The target is a bacterial transcription regulator with a PadR N-terminal domain: MADNKTPDYTTEQYWSSLANQSLIRFFILKALKDKDLHGYLLIEEVSQLSGEFCKPSESTLYPALNQMLKAGLIQKTASEVKTRKTYRITAEGKIAFKAAAKVWNEVIPKIQRSAIL

The starting design is a 94-residue minibinder: PSEEEYEEALEDLENMLYDAEARMISLVKKARKKGKGSEANIEQIKQDVKAATLQAMKSYLGAMGLEATPALVAEQEKKLDKKLQETKEALLAQ

The two are predicted to dock like this:
Amino acid sequence: MADNKTPDYTTEQYWSSLANQSLIRFFILKALKDKDLHGYLLIEEVSQLSGEFCKPSESTLYPALNQMLKAGLIQKTASEVKTRKTYRITAEGKIAFKAAAKVWNEVIPKIQRSAIL
Amino acid sequence: PSEEEYEEALEDLENMLYDAEARMISLVKKARKKGKGSEANIEQIKQDVKAATLQAMKSYLGAMGLEATPALVAEQEKKLDKKLQETKEALLAQ
Repeated sequence: MADNKTPDYTTEQYWSSLANQSLIRFFILKALKDKDLHGYLLIEEVSQLSGEFCKPSESTLYPALNQMLKAGLIQKTASEVKTRKTYRITAEGKIAFKAAAKVWNEVIPKIQRSAIL
Repeated sequence: PSEEEYEEALEDLENMLYDAEARMISLVKKARKKGKGSEANIEQIKQDVKAATLQAMKSYLGAMGLEATPALVAEQEKKLDKKLQETKEALLAQ
């Protein structure tokens, strides 16, 4: 019981999970930059863009999308099926994407230099 | 939960039904390219998608602080069974 709830901080899995959580919204914005997607295709596009590093479940995806909707970074659009929604990046979302991309461009080389064992 | 949060959750669960359909279609298309498109293969894909979707719905409700009651789960399973069976029949008619 306790072992199932206690992460092993010495594993790559633990650190990959933290990095995944910090990157998921960036890859969502990237996936939506040039196209409108519904949830399943968004999961597949995020997975493909990240080289499968980020492969969100629906239980991770939909809360993140709802936060981004409330922040005005994305919006829902109607699909052919009335009850199904697709997502579209907003103008604010494109600005957020550019800001995030600049941060990653600055930080990644520093991480690479520091990760030399 | 607030009335807005509950309505948001119901909409997300509905979207997950359509996500399951799309996932099944994609997996069957991939299986057919590998020569693994028999009715038995498609039925296995259907069952795998159903199980994964139900688990994702339960995990989603937990993430939202909502109870996945037996009645709610049974309702979603019934809807999911219907949608995936219709999807299977459409794929076999191709």

The target site includes helix residues Y40, E58, S59, Y62, P63 and N66, strand residues K76 and K85, and loop residues H38, V81, T83 and R84. All structures here are computed rather than measured, so every effect on binding is a prediction.

## E11->K

Binder E11, on helix 1, forms a salt bridge with target K76. What does E11->K do?

This candidate is far less likely to bind than the start, by the model, and is dropped. It has no reliable placement on the target, probably because lysine turns attraction to K76 into repulsion.

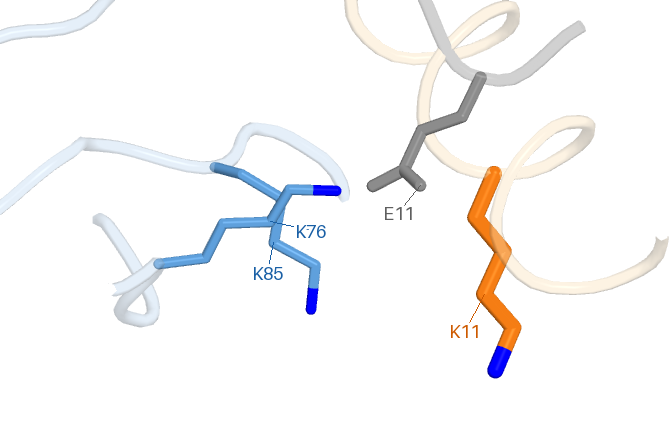
E11->K near target K76 and K85, with the old side chain gray, the new one orange and target residues blue. Here and below, any dashes link polar atoms that lie close in one sampled model; the discussion ignores those that don't recur across predictions.

## N15->Q

Binder N15 rests against target Y62 and hydrogen-bonds to the target's K85 backbone. How does the longer amide of N15->Q fare?

It is expected to make a stronger binder, which becomes the best design so far. Q15 keeps those contacts, lies against target R84 and K85, and adds hydrogen bonds to the target's T83 backbone and, through its own backbone, to R84. Binder E14 gains a hydrogen bond to T83, while binder Y18 loses its backbone bond to R84. The extra reach likely suits this loop.

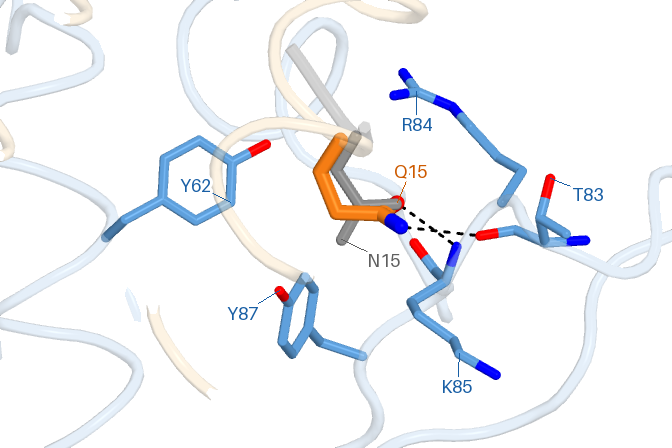
N15->Q with target Y62, T83, R84 and K85.

## E11->R

What happens when E11->R replaces the binder glutamate paired with target K76?

A much weaker binder is expected, so E11 stays. No dependable bound structure emerges, and arginine, like lysine, presumably repels the target's lysines.

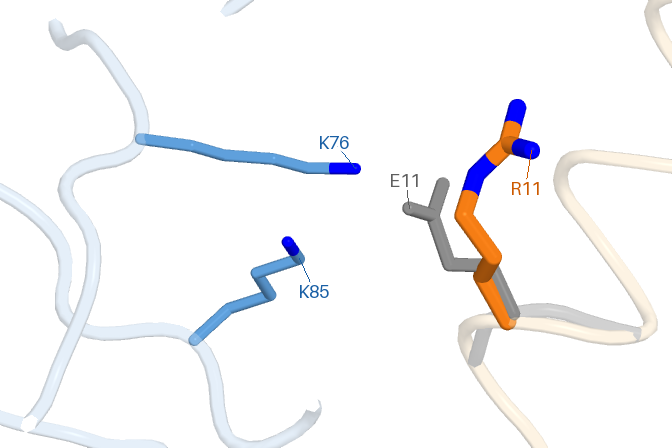
E11->R overlaid on the earlier pose, near target K76 and K85.

## D19->N

Binder D19 touches target G39 and Y40, hydrogen-bonds to Y62 and the Y40 backbone, and pairs with R84, but sits near the like-charged E58. What follows from neutralizing it with D19->N?

By the model, the candidate is far less likely to bind, and it is set aside. Its placement is uncertain, but attraction to target R84 plausibly matters more than relief from E58.

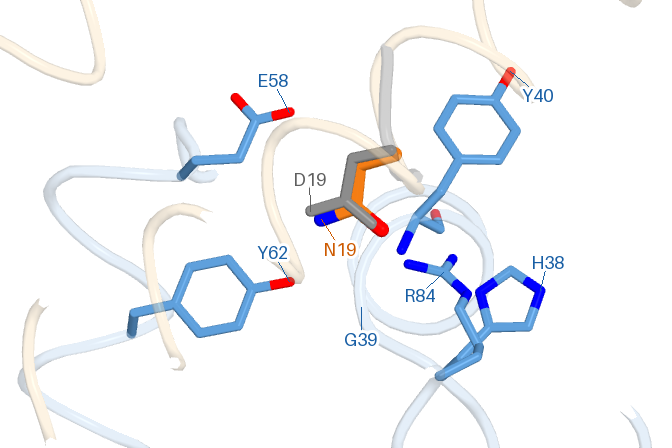
D19->N overlaid on the earlier pose, with target Y40, E58, Y62 and R84.

## Y18->E/A22->W

Binder Y18 covers target V81, T83 and R84 and hydrogen-bonds to T83, while binder A22 touches target Y40. How does Y18->E/A22->W compare?

It is expected to be a much weaker binder, and neither mutation is kept. No trustworthy pose shows why. Losing the tyrosine ring or crowding target Y40 could each be responsible.

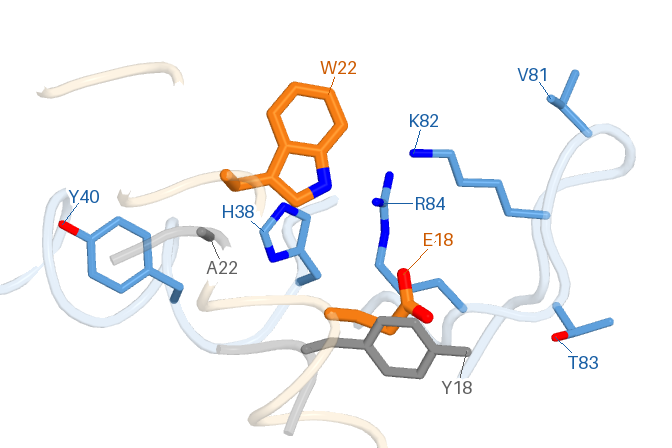
Y18->E/A22->W with target Y40, V81, T83 and R84.

## D12->H

Binder D12 lies against target Y62 and hydrogen-bonds to target N66. What does D12->H change?

Binding becomes far less likely, by the model, so D12 remains. The candidate cannot be placed reliably, perhaps because the bulkier ring cannot reproduce aspartate's hydrogen-bond geometry.

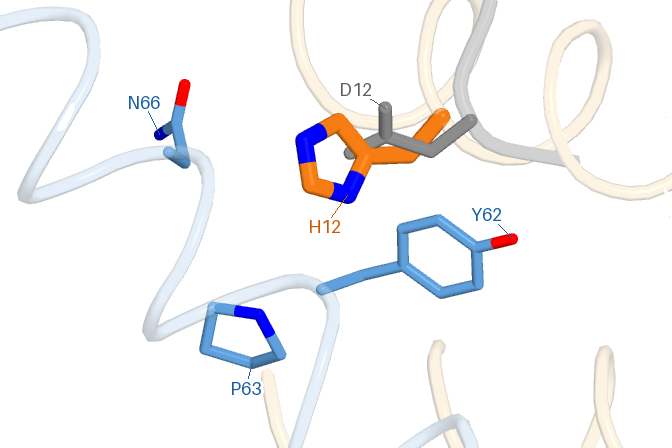
D12->H with target Y62, P63 and N66.

## E8->Q/Q15->W

Binder E8 hydrogen-bonds to target N66 and pairs with K70. Binder Q15 touches target Y62 and bonds along T83 to K85. What comes of E8->Q/Q15->W?

The expectation is a far weaker binder, and both mutations are discarded. No convincing complex is predicted. Tryptophan may not fit where glutamine meets the target backbone, but its effect cannot be separated from the loss of E8's charge.

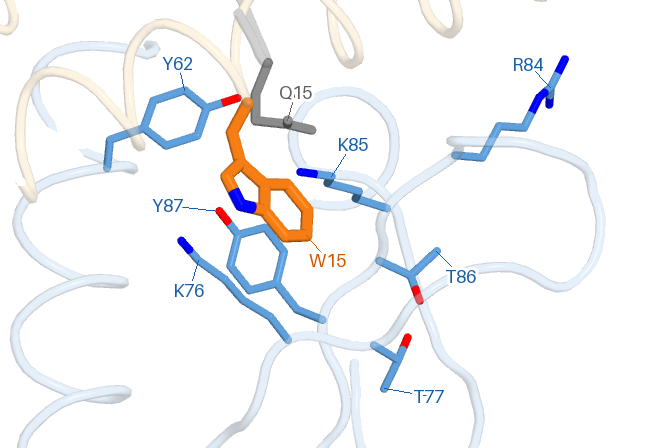
Q15->W with target Y62, R84, K85 and Y87.

## A22->D

Binder A22 offers target Y40 a methyl group. What happens when A22->D puts a charge there?

This candidate is expected to be a much stronger binder and becomes the best design so far, retaining Q15. D22 still touches Y40 and adds a salt bridge to target R84, though Q15's backbone bond to R84 is lost. The likely benefit is that D22 joins binder D19, a helical turn away, around the same arginine.

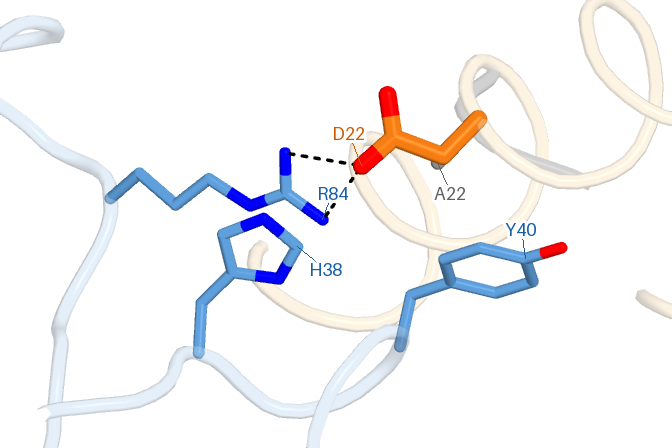
A22->D with target H38, Y40 and R84.

## E11->W

Binder E11 now pairs with target K76 and K85. How does the uncharged ring of E11->W perform?

The candidate is less likely to bind, by the model, and is not kept. W11 leans on target T83 and K85 without salt bridges. A neutral ring forfeits attraction but adds no repulsion, which may explain a milder setback than with lysine or arginine.

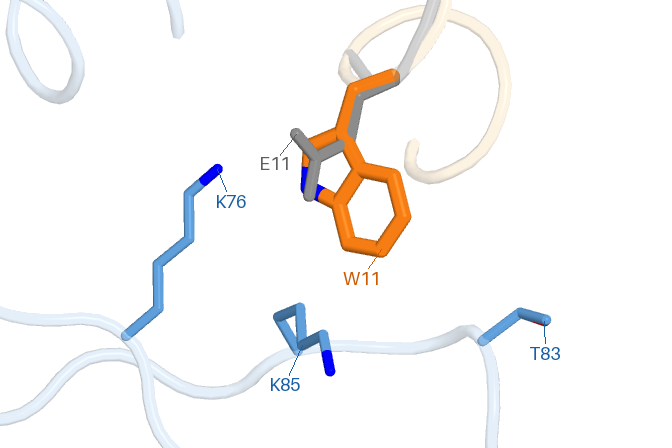
E11->W with target K76, T83 and K85.

## A63->L

Binder A63, on helix 2, only grazes target S59 and P63. What does the added bulk of A63->L do?

A weaker binder is expected, so alanine stays. L63 settles against target S59, but the contacts do not explain the decline.

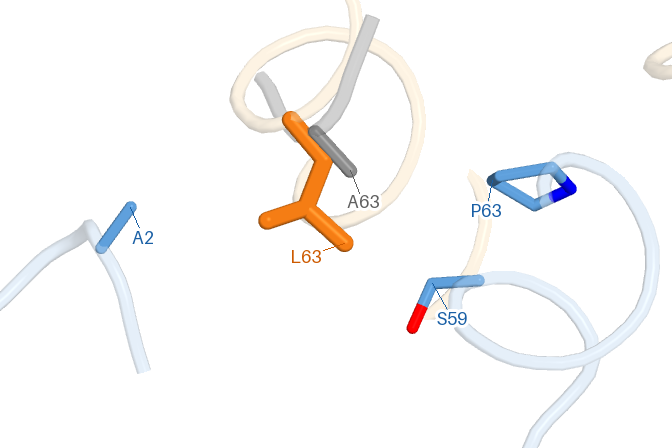
A63->L with target S59 and P63.

## A74->K

Binder A74, on helix 3, has no lasting contact with the target. What is the effect of A74->K?

By the model, the candidate is about as likely to bind, and the best design so far stands. K74 makes no lasting contact either, so its charge probably lies too far away to matter.

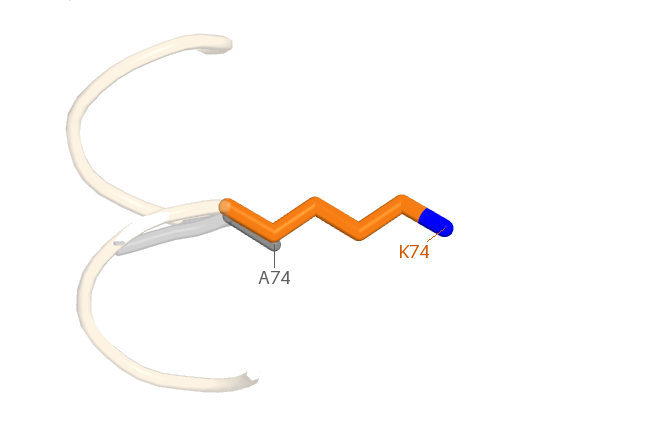
A74->K, with no target residue close enough to draw.

## M64->F

Binder M64 rests on target P63. How does M64->F, a ring in place of a flexible chain, fare?

It is expected to give a similarly strong binder and is not adopted. F64 merely brushes target N66, suggesting that this position's contact with P63 contributes little.

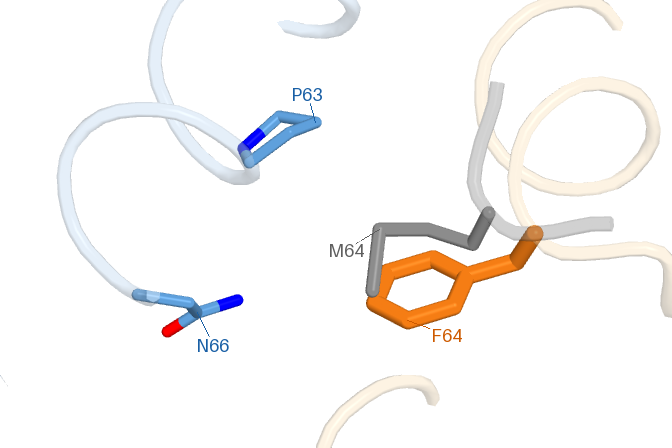
M64->F with target P63 and N66.

## Y18->A/D22->E

Binder Y18 spans target V81, T83 and R84, while binder D22 touches target Y40 and pairs with R84. What results from Y18->A/D22->E?

This candidate is far less likely to bind, by the model, so Y18 and D22 stay. A18 touches only R84, and E22 meets target H38 and Y40 without the salt bridge. Binder S26 gains contact with Y40, but the hydrogen bonds from binder Y18 and E14 to T83 disappear. Reduced loop coverage, the lost charge pair or both could be the cause.

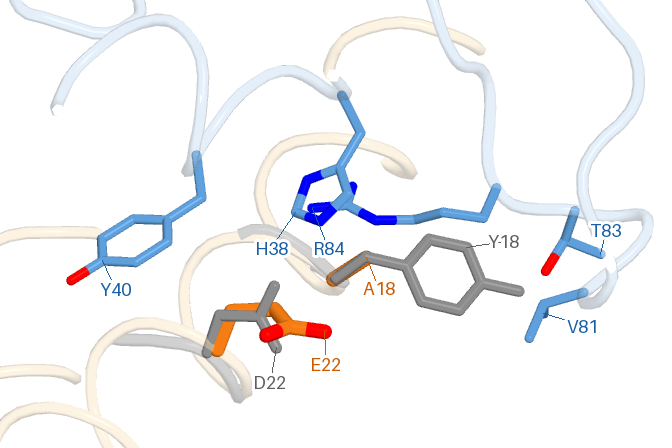
Y18->A/D22->E with target H38, Y40, V81, T83 and R84.

## Y60->R

Binder Y60 lies across target S59, Y62 and P63. What does Y60->R do to binding?

The candidate is expected to be a weaker binder and is dropped. R60 reaches S59 and P63 but not Y62. Binder E11 also loses target K76, and binder M64 loses target P63. An aromatic ring probably suits this uncharged patch better than a flexible, charged chain.

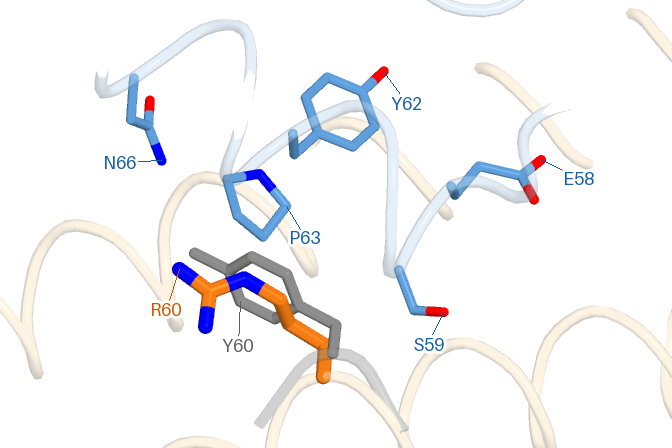
Y60->R with target S59, Y62 and P63.

## E8->D/A52->Y

Binder E8 pairs with target K70, while binder A52, on helix 2, makes no consistent target contact. Where does E8->D/A52->Y land?

It is more likely to bind, by the model, and both mutations join Q15 and D22 in the best design so far. D8 has no steady partner, but Y52 lies against target E58 and hydrogen-bonds to it. Binder D19 now touches E58 too. The tyrosine plausibly outweighs the lost salt bridge, though neither mutation is tested alone.

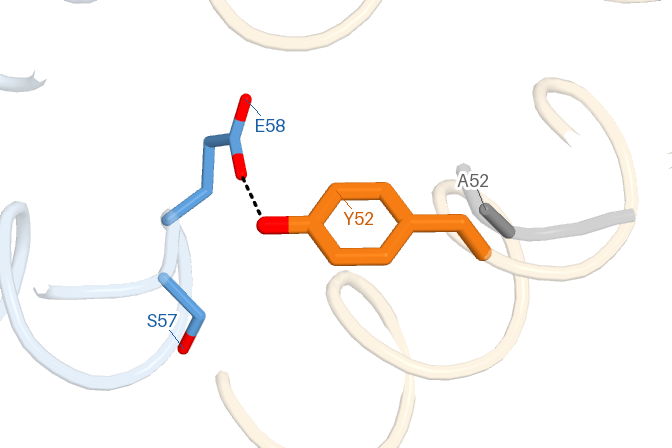
A52->Y with target S57 and E58.

## S59->D

Binder S59 lightly touches the target's own S59. What does S59->D bring?

Expected binding strength is about the same, and serine stays. D59 also just skims that target serine, so its charge apparently finds no useful partner.

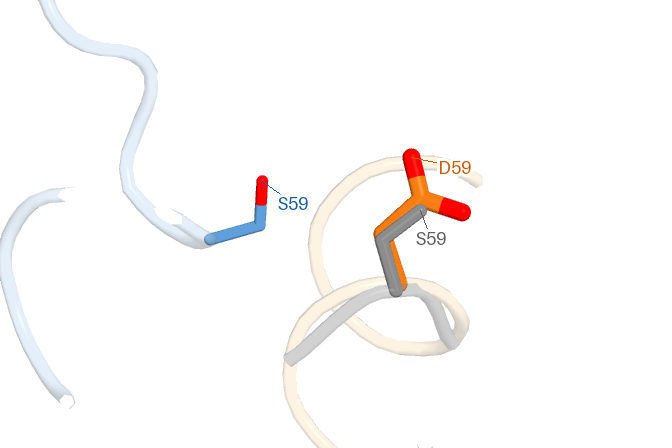
Binder S59->D beside target S59.

## A63->V

Binder A63 makes glancing contact with target S59 and P63. How does the branched side chain of A63->V compare?

The model finds this candidate about equally likely to bind, and alanine is retained. V63 rests on target P63 without evident benefit. This position seems to tolerate compact valine better than the longer leucine.

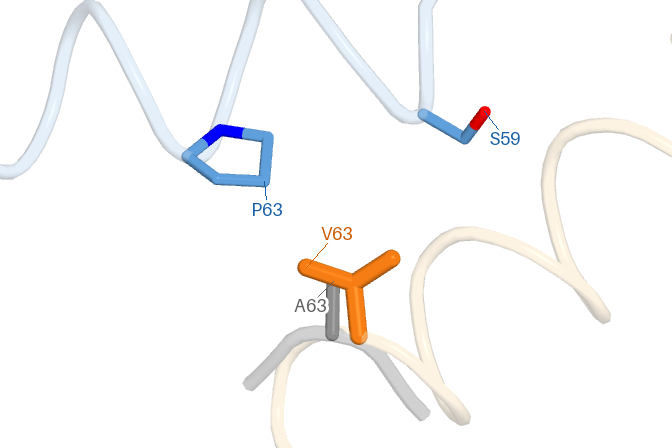
A63->V with target S59 and P63.

## D19->K

Binder D19 hydrogen-bonds to target Y62 and the Y40 backbone, pairs with R84 and touches the acidic E58. What if D19->K reverses its charge?

A far weaker binder is expected, and D19 stays. There is no reliable pose to inspect. Lysine could in principle pair with target E58, but it probably repels R84 and cannot accept aspartate's hydrogen bonds.

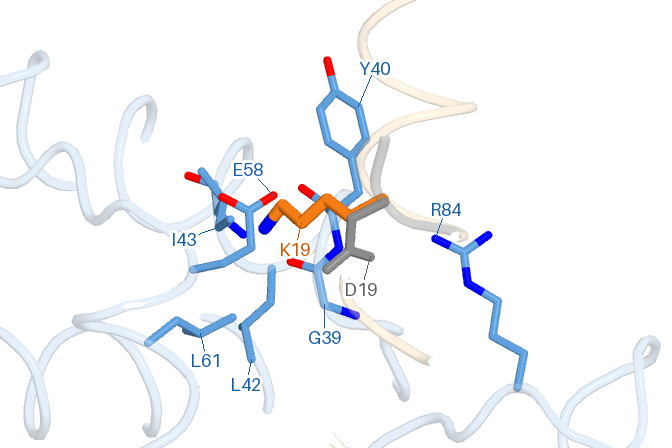
D19->K overlaid on the earlier pose, with target Y40, E58 and R84.

## D19->R

How does D19->R fare in place of that same binder aspartate, amid target Y40, E58, Y62 and R84?

By the model, it is much less likely to bind, and it is not kept. Its position on the target is unresolved. Together with asparagine and lysine, arginine suggests that this spot needs a negatively charged hydrogen-bond acceptor.

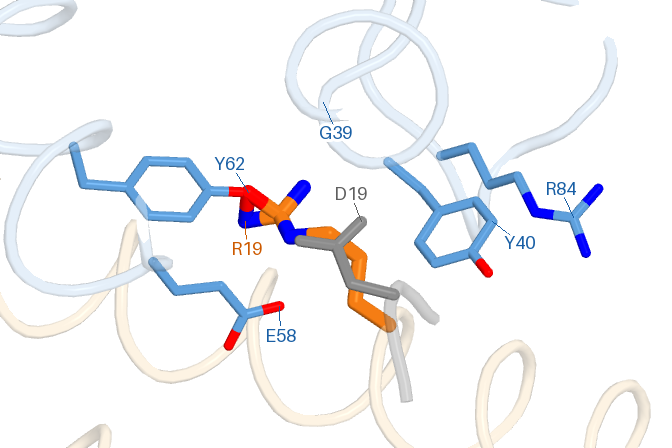
D19->R with target Y40, E58, Y62 and R84.

## What the predictions favor

The best design overall carries E8->D/N15->Q/A22->D/A52->Y and is expected to be a much stronger binder than the start: PSEEEYEDALEDLEQMLYDAEDRMISLVKKARKKGKGSEANIEQIKQDVKAYTLQAMKSYLGAMGLEATPALVAEQEKKLDKKLQETKEALLAQ

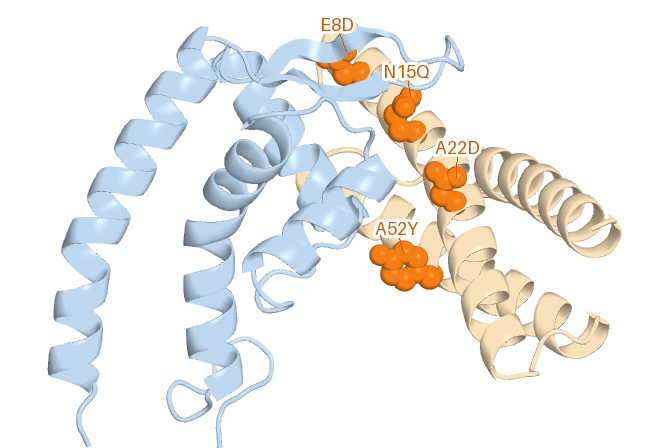
The final complex, with the target pale blue, the binder pale orange and side chains that differ from the start as orange spheres.

The predictions favor an acidic binder helix 1 facing the target's basic residues: E11 toward target K76 and K85, and D19 and D22 around target R84. They also favor aspartate at binder position 12 for target N66, and glutamine at 15 to reach the target's T83 and K85 backbone. Binder Y18 appears valuable over the target loop, though it is changed only alongside position 22.

On binder helix 2, they favor tyrosine at 60 against target Y62 and P63, and probably tyrosine at 52 as a hydrogen-bond donor to target E58. The mutations tried at binder positions 59, 63, 64 and 74 bring no predicted gain. On this evidence, a binder should avoid leucine at 63, arginine at 60 and, above all, histidine at 12, positive charge at 11 and loss of the negative charge at 19.